# An antibody Fv against an Algoriphagus thioredoxin family protein

The target is a thioredoxin family protein, or possibly one domain of it, from an unclassified Algoriphagus, and the binder is an antibody Fv. All structures and outcomes described here are computed, and none has been measured.

Target sequence: MSTLPKTKVKILHSSCCSIFPPIREQVERVAAGKNIQVEVEELSEMKDTMLYGALRFPSLVIHGKVYSYDEYAEDEKLVALLK

Starting design: VH: QVQLPESGPRLVKPSETLSLTCSVSGESITDDDYSWTWIRQHPGKGLEWIGNIDYSGSTDYSPSLKTRLTISIDTSKNQFYLRLNSATAADTAVYYCARVRYYIGINGTGPVNMDVWGQGTTVTVSS VL: DIVMTQSPLSLPVTPGEPASISCRSSQSLLGNGGPNFLDWYLQKPGQSPQLLIYLAMFRASGVPDRFSGSGSGTYFTLKISRVEAEDVGVYYCMQSLELPFTFGQGTKVEIK

Predicted starting complex, target first:
């Protein structure tokens, strides 16, 4: 029986586009591989994403910090952010 | 949905401690997207920010109240509290608690807007 | 402390007409590389305040699109394109650039 806290992940998408890469699926997969509990939220409207000061899209918000997805797209790098 | 009822004594004698509780429902007070704040409104006047607290217990206080003010949090009860020592008639006001969202950016991270408010509770400080 | 000054302090309106409220800050609210840290709140009679506009221009959830915010730096405007009876109350601007958070004096909007 697990009571471990979930790691919150926000995926920030550009408001200009309606088709997004499957980042949620990647996050859930790499988290499961390390037995990390995650809670994923995807945001795409400016009213929501403007709170996070992202320089590029897509971006990730994990543990209160903003990361550019293209720098962390590899599974090993992404899972390191979730720990 | 998220609600923030305030509670505590409505009448406080001068020199005593004003103590209020904000009970958070519909959401965990440990959600790190938010912090929690107290605001007051004097009779017939505008709004005055009192202070903030996050789930870790880190606080920010209004400089005008700092020497008398304590804000605390109990995550197991999903509540946060206001204590204002040495109350005077000038502390008579409607007291609100509110949920505050964060901005995360180049200038750092900080509380920015109060997106959910309690209904308010009137506290009278009278001799 | 950043001083917030609203104009007008009293604004009688006729339903269906536009309304405009201004807010001036004693220093720029434009964040480095980011938005303006200015909110608008409405306190309807007998109610607690509610967030209308954040970061100068974004409507809060559930706020009708007749409300809009604009401005940058030290001067900001809240506009109601067509006032409805339910829009009466006191409107406050607030800066969140630095602590302590500070509010304008309020603008009372009422039906004339």
């Amino acid at each position: 029986m697990s009571t471990l806290p979930k790691t919150k992940v926000k995926i920030l998408h550009s408001s200009c586009c309606s088709i997004f890469p499957p980042i949620r699926e990647q996050v859930e997969r790499v988290a499961a591989g390390k037995n990390i509990q995650v809670e994923v939220e995807e945001l795409s409207e400016m009213k929501d994403t403007m709170l996070y000061g992202a320089l590029r899209f897509p971006s990730l918000v994990i543990h209160g910090k903003v990361y550019s997805y293209d720098e962390y797209a590899e599974d090993e790098k992404l899972v390191a952010l979730l720990k | 949905q998220v609600q923030l009822p305030e509670s505590g004594p409505r009448l406080v004698k001068p020199s005593e401690t004003l103590s209020l509780t904000c009970s958070v429902s519909g959401e965990s007070i440990t959600d790190d997207d938010y912090s929690w704040t107290w605001i007051r409104q004097h009779p017939g006047k505008g709004l005055e920010w009192i202070g903030n607290i996050d789930y870790s217990g880190s606080t920010d206080y209004s400089p005008s109240l700092k020497t008398r003010l304590t804000i605390s949090i109990d995550t197991s009860k999903n509540q946060f509290y206001l204590r204002l020592n040495s109350a005077t008639a000038a502390d008579t006001a409607v007291y609100y608690c509110a949920r505050v969202r964060y901005y995360i950016g180049i200038n750092g991270t900080g509380p920015v807007n109060m997106d959910v408010w309690g209904q308010g509770t009137t506290v009278t400080v009278s001799s | 402390d950043i001083v917030m000054t609203q104009s007008p302090l009293s604004l009688p309106v006729t339903p269906g007409e536009p309304a405009s409220i201004s807010c001036r800050s004693s220093q720029s609210l434009l964040g480095n590389g980011g938005p303006n840290f200015l909110d608008w709140y409405l306190q309807k009679p007998g109610q607690s305040p509610q967030l209308l506009i954040y970061l100068a221009m974004f409507r809060a959830s559930g706020v009708p699109d007749r409300f809009s915010g604009s401005g940058s730096g030290t001067y900001f405007t809240l506009k109601i394109s067509r006032v409805e009876a339910e829009d009466v109350g006191v409107y406050y601007c607030m800066q969140s650039l630095e602590l302590p958070f500070t509010f304008g004096q309020g603008t009372k909007v009422e039906i004339k």

Binder residues carry the prefix H: for the heavy chain or L: for the light chain, while target residues have none. Numbering runs sequentially along each chain.

The starting design meets three neighbouring parts of the target. On a helix, L:F58 lies against M46, K47 and M50, L:L55 against M50, and H:R101 and H:Y103 against L51. The framework residue L:Y54 rests on K47 and hydrogen-bonds to its backbone. Where the helix gives way to a loop, H:I104 of CDR-H3 forms backbone hydrogen bonds with L51 and G53, and its side chain meets Y52, G64 and V66. On the strands, H:D31 forms a salt bridge with K8, and H:D33 with both K8 and K10, although it also lies near the like-charged E41.

Each variant is made from the best design so far, the incumbent, and is compared with it.

## 1. H:T109L

H:T109, in CDR-H3, only grazes G64. With leucine in its place, computed binding is essentially unchanged, and the starting design remains the incumbent.

The leucine finds no steady partner, so its larger nonpolar surface apparently goes unused. Elsewhere, L:Y54 gains contact with L51, while H:I104 loses its backbone hydrogen bond to G53.

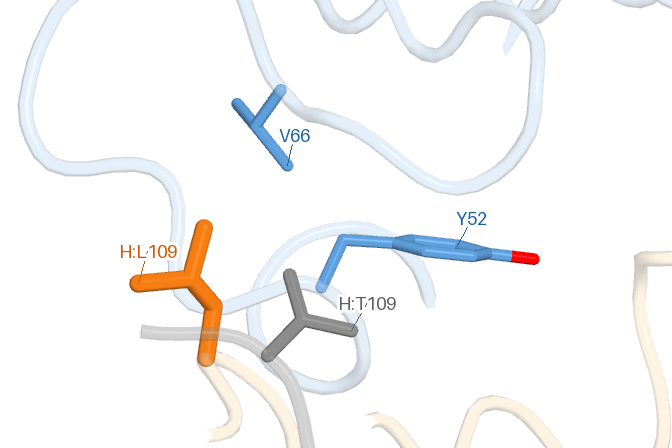
H:T109L near target Y52 and V66, with the old binder laid onto the new pose; the old side chain is gray, the new one orange and the target's residues blue. The close-ups each come from a single predicted structure, whose polar contacts are dashed; a bond that most other predictions lack is treated as absent in the text.

## 2. L:Y54W

L:Y54 lies against K47 and hydrogen-bonds to its backbone. Tryptophan here is predicted to impair binding, and the substitution is dropped.

The variant's placement on the target is too uncertain for new contacts to be assigned. Tryptophan is bulkier and lacks tyrosine's hydroxyl, so it may fit poorly against the helix, but this is conjecture.

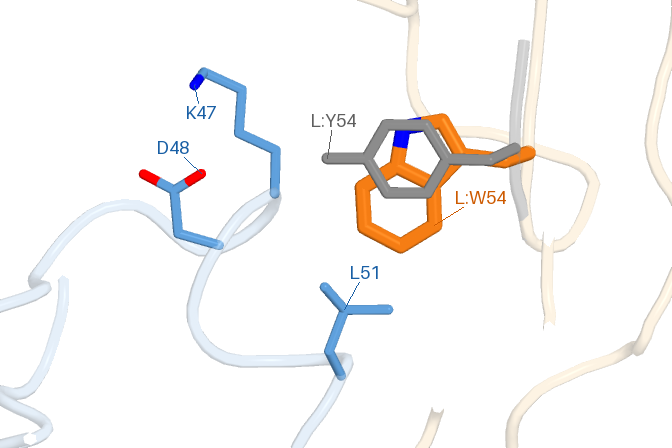
L:Y54W with target K47, D48 and L51.

## 3. L:L55M

L:L55, in CDR-L2, rests on M50. The methionine variant ranks level with the incumbent, so leucine stays.

Methionine keeps the M50 contact and also reaches L51, while H:Y103 settles against G53. Either flexible, nonpolar side chain seems adequate for this hydrophobic face of the helix, and the added contacts bring no evident benefit.

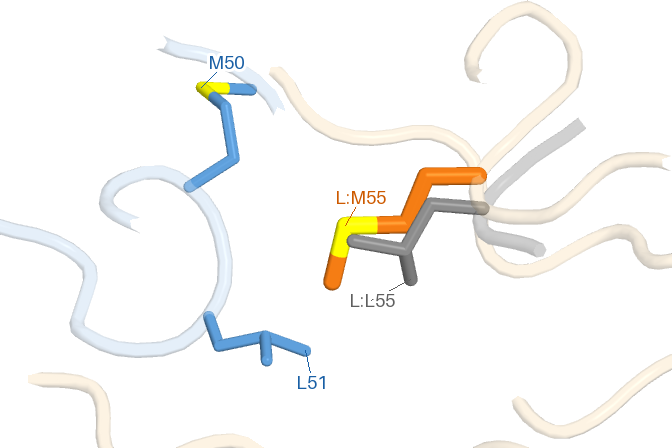
L:L55M beside target M50 and L51.

## 4. H:I106Q

H:I106, in CDR-H3, has no lasting contact with the target. Changing it to glutamine is expected to enhance affinity, and this variant becomes the incumbent.

The glutamine hydrogen-bonds to the backbone of G53 and lies against the target's L55. Glycine leaves its backbone accessible, and an amide on a long side chain can engage it in a way that isoleucine's hydrocarbon cannot. This new attachment to the loop probably explains the gain.

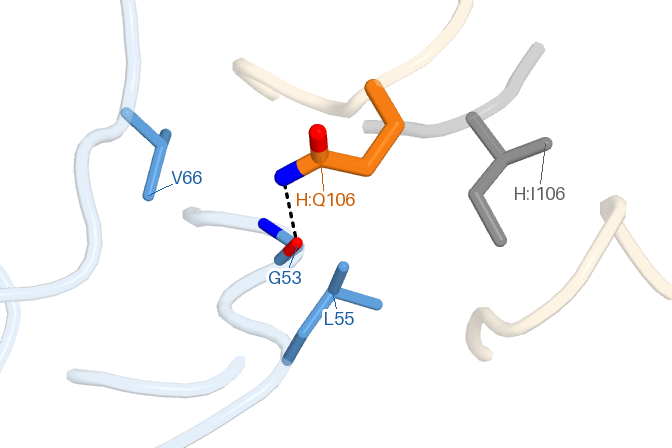
H:I106Q with target G53, L55 and V66.

## 5. H:Y102L

H:Y102, also in CDR-H3, brushes L51. When it becomes leucine, computed binding goes up, and the substitution is carried forward.

Leucine touches L51 just as lightly, so the contacts do not explain the result. An indirect effect on the neighbouring H:R101 and H:Y103, which both lie on L51, is possible.

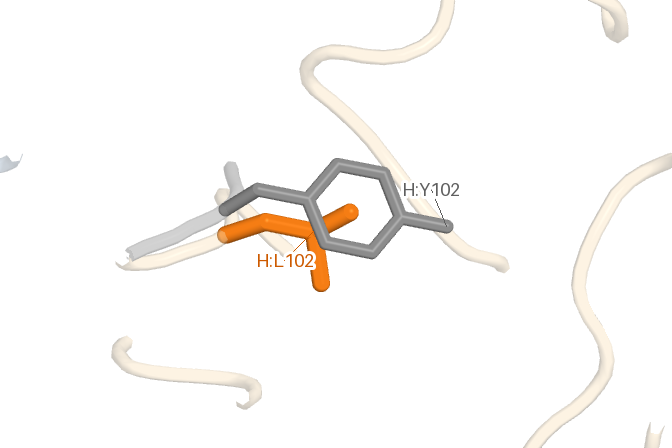
H:Y102L, with no target residue close enough to be drawn.

## 6. L:L99Y

L:L99, in CDR-L3, does not steadily touch the target. Tyrosine leaves predicted binding about where it was and is not adopted.

The ring likewise finds nothing to engage. A salt bridge that H:D32 makes with K8 in the incumbent disappears without evident cost, perhaps because other aspartates serve the same lysine.

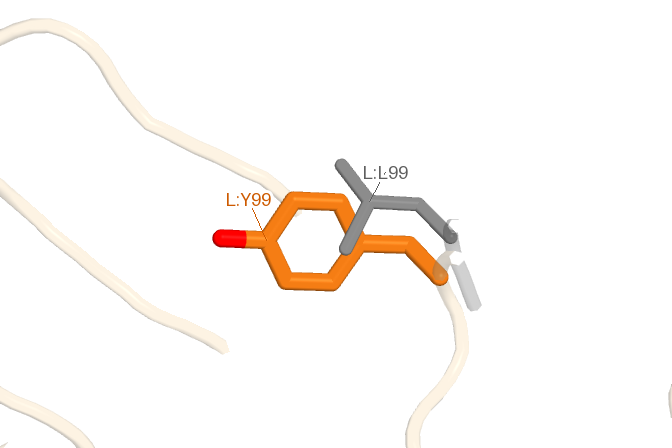
L:L99Y, with no target residue near enough to appear.

## 7. L:F101L

L:F101 is another CDR-L3 residue without a stable target contact. The leucine variant ranks higher and takes over as the incumbent.

Leucine makes no steady contact either, leaving no direct explanation. This end of CDR-L3 commonly lies against the heavy chain, so a smaller side chain might alter how the chains support CDR-H3.

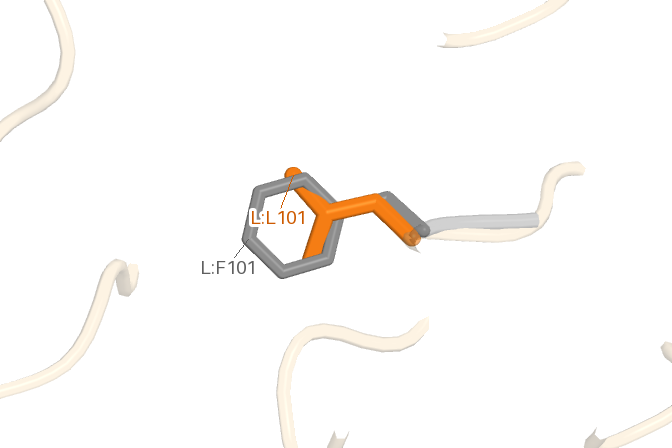
L:F101L, with no target residue within drawing range.

## 8. L:G33N

L:G33, in CDR-L1, has no regular partner on the target. Asparagine makes no appreciable difference to computed binding, and glycine is retained.

The new side chain just reaches the target's L55. A glancing encounter between a polar amide and a leucine would be expected to contribute little.

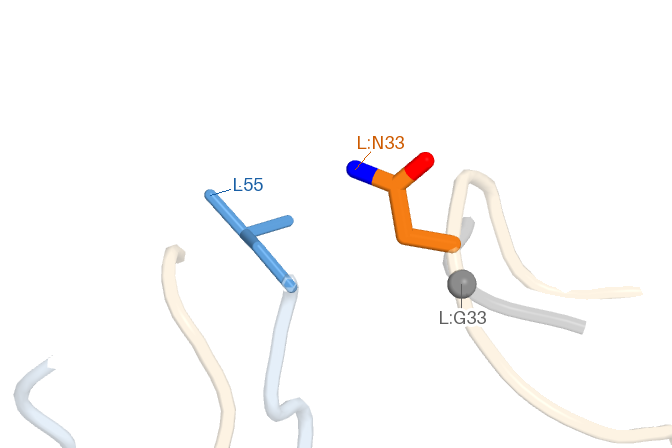
L:G33N near target L55.

## 9. H:G105D

H:G105 sits between H:I104 and H:Q106 and lightly touches G53. Aspartate here is expected to reduce affinity, so the incumbent stands.

The aspartate presses more closely on G53 but gains no hydrogen bond or salt bridge. A carboxylate probably pays for shedding water without compensation. CDR-H3 may also need glycine's backbone freedom to position the residues on either side.

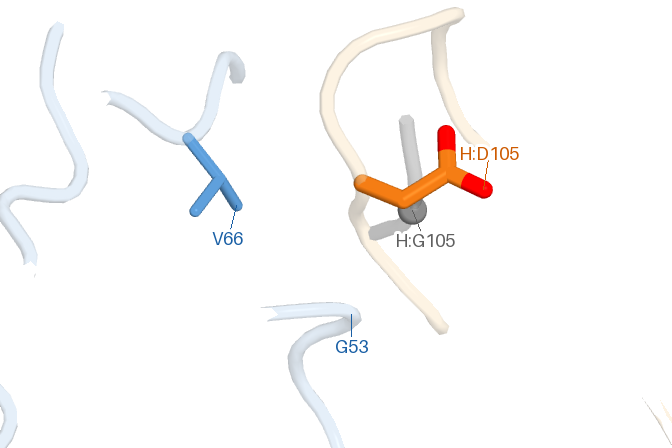
H:G105D with target G53 and V66.

## 10. H:G110R + H:V112T

Both positions belong to CDR-H3: H:G110 has no steady target contact, while H:V112 lies against L51. Together the substitutions are predicted to improve binding, and both enter the incumbent.

The arginine acquires no lasting partner, and the threonine only skims L51. In the light chain, L:L55 gains contact with L51 as L:Y54 loses it. This rearrangement does not clearly account for the improvement, and neither substitution can be credited separately.

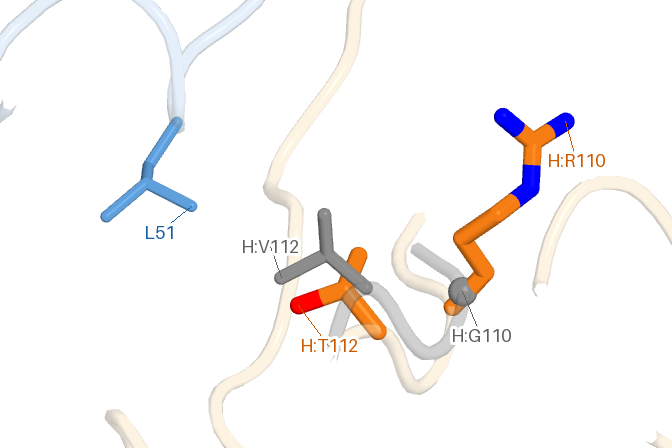
H:G110R + H:V112T with target L51.

## 11. L:Y54V

In the incumbent, L:Y54 still rests on K47 and bonds to its backbone. With valine, computed binding goes down sharply, and tyrosine is kept.

Valine has no steady contact with the target, and the adjacent L:L55 loses L51. A short, branched side chain can neither cover the lysine's hydrocarbon stem nor offer a hydrogen bond. Taken with the tryptophan variant, this suggests that the site favors tyrosine's particular reach and hydroxyl.

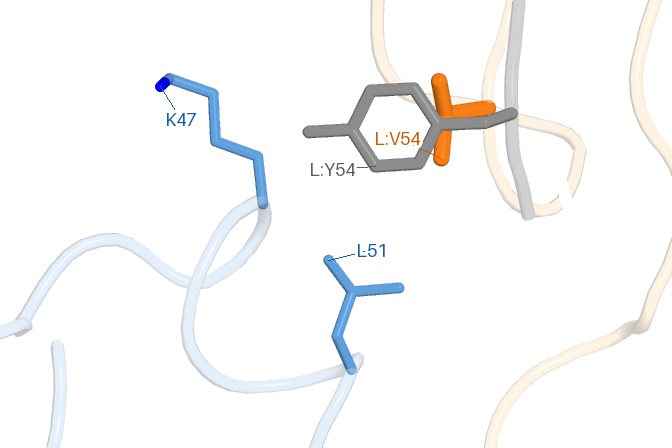
L:Y54V with target K47 and L51.

## 12. L:L55P

L:L55 now lies against both M50 and L51. The proline variant ranks lower and is set aside.

Proline holds on to M50 but misses L51. The starting leucine also touched only M50, and methionine's reach to L51 brought no gain, so the lost contact may not be the whole explanation. Proline's rigid backbone could also disturb the turn next to L:Y54.

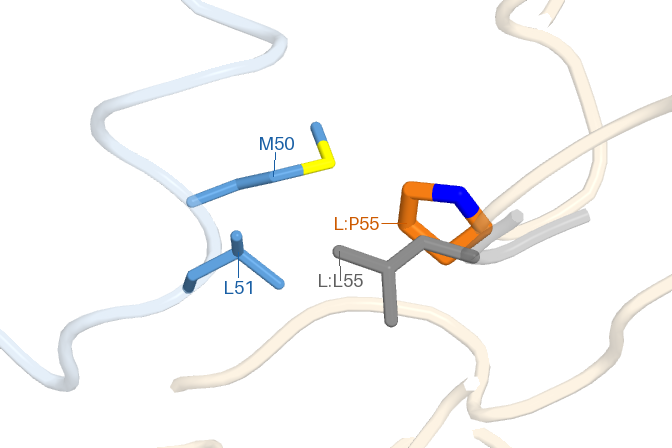
L:L55P beside target M50 and L51.

## 13. H:I104M

H:I104 makes backbone hydrogen bonds with L51 and G53, and its side chain fits against Y52 and G64. Methionine is predicted to impair binding and is not carried forward.

All of these contacts persist, so they alone do not explain the decline. The compact, β-branched isoleucine may fill the space more snugly, or hold its backbone more firmly, than the flexible methionine.

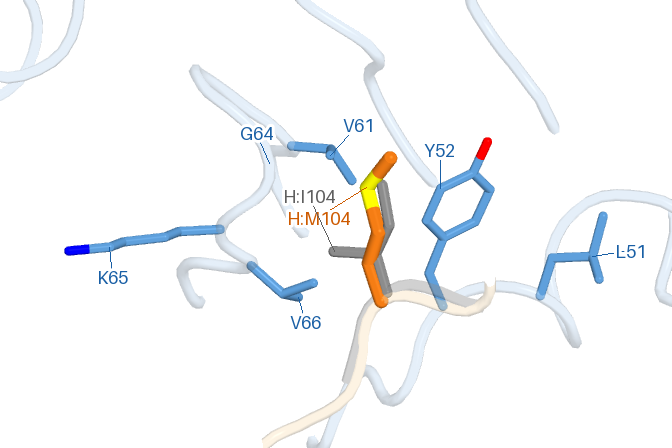
H:I104M among target L51, Y52, V61, G64, K65 and V66.

## 14. H:I104A

The same isoleucine, bonded to L51 and G53 and seated against Y52 and G64, is now replaced by alanine. This is expected to reduce affinity greatly, and the incumbent is unchanged.

The backbone bonds and the Y52 contact survive, but alanine falls short of G64. H:T109 meets G64 instead and L:Y54 regains L51, evidently without making up the loss. Both substitutions here suggest that side-chain fit matters beyond the backbone bonds, with lost nonpolar bulk costing more than altered shape.

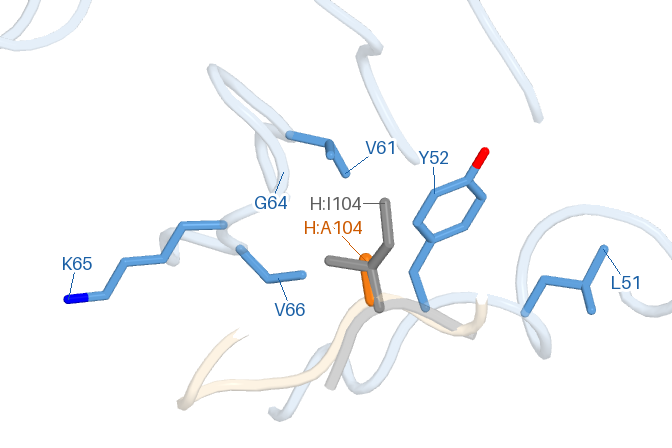
H:I104A among target L51, Y52, V61, G64, K65 and V66.

## 15. H:N113D + L:Y54H

H:N113, in CDR-H3, grazes L51, while L:Y54 has its usual hold on the side chain and backbone of K47. With both replaced, computed binding goes down, and the pair is discarded.

The aspartate makes no steady contact. Histidine only brushes K47 and L51, without the hydrogen bond, and L:L55 loses L51. Losing tyrosine is a plausible cause, given the other variants at that position, but the new charge at H:113 may also contribute.

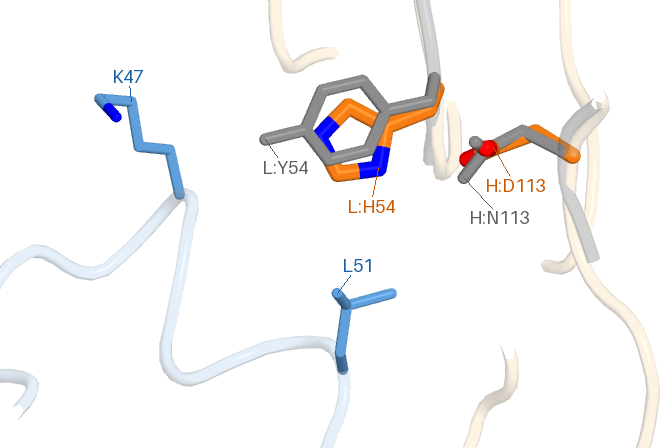
H:N113D + L:Y54H with target K47 and L51.

## The final design and what the target favors

The best design is variant 10, which carries H:Y102L + H:I106Q + H:G110R + H:V112T + L:F101L. It ranks far higher than the starting design, and its interface is predicted with confidence.

Final design: VH: QVQLPESGPRLVKPSETLSLTCSVSGESITDDDYSWTWIRQHPGKGLEWIGNIDYSGSTDYSPSLKTRLTISIDTSKNQFYLRLNSATAADTAVYYCARVRLYIGQNGTRPTNMDVWGQGTTVTVSS VL: DIVMTQSPLSLPVTPGEPASISCRSSQSLLGNGGPNFLDWYLQKPGQSPQLLIYLAMFRASGVPDRFSGSGSGTYFTLKISRVEAEDVGVYYCMQSLELPLTFGQGTKVEIK

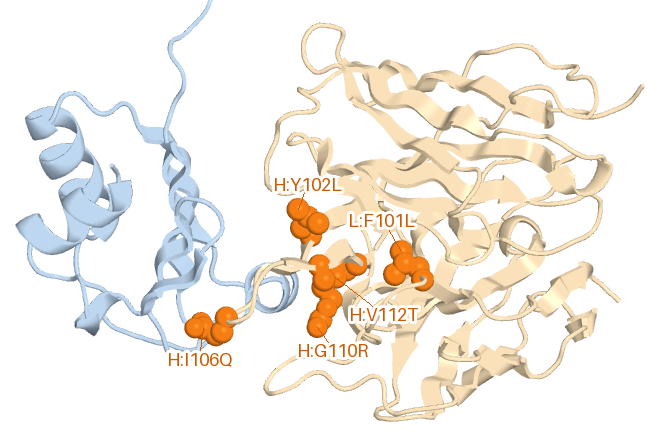
The whole final complex, with the target pale blue, the binder pale orange and the side chains that differ from the start shown as orange spheres.

On the helix, the predictions favor tyrosine at L:54, covering K47 and bonding to its backbone, and leucine or methionine at L:55 against M50 and L51. L:F58, L:P35, H:R101 and H:Y103 complete the cover of this helix in the final model, though none was varied. The same is true of the aspartates H:D31, H:D32 and H:D33, which form salt bridges with K8 and, for H:D33, with K10.

At the loop, the predictions favor isoleucine at H:104 against Y52 and G64, glycine at H:105, and glutamine at H:106 to bond with the backbone of G53. Leucines at H:102 and L:101, and the pair H:R110 and H:T112, are also favored, for reasons the contacts leave open.

The predictions argue against enlarging or shrinking L:Y54, placing proline at L:55, trading H:I104 for a smaller or more flexible residue, and putting an unpaired negative charge against G53. Larger side chains at H:109, L:33 and L:99, which meet little or nothing, bring no predicted benefit.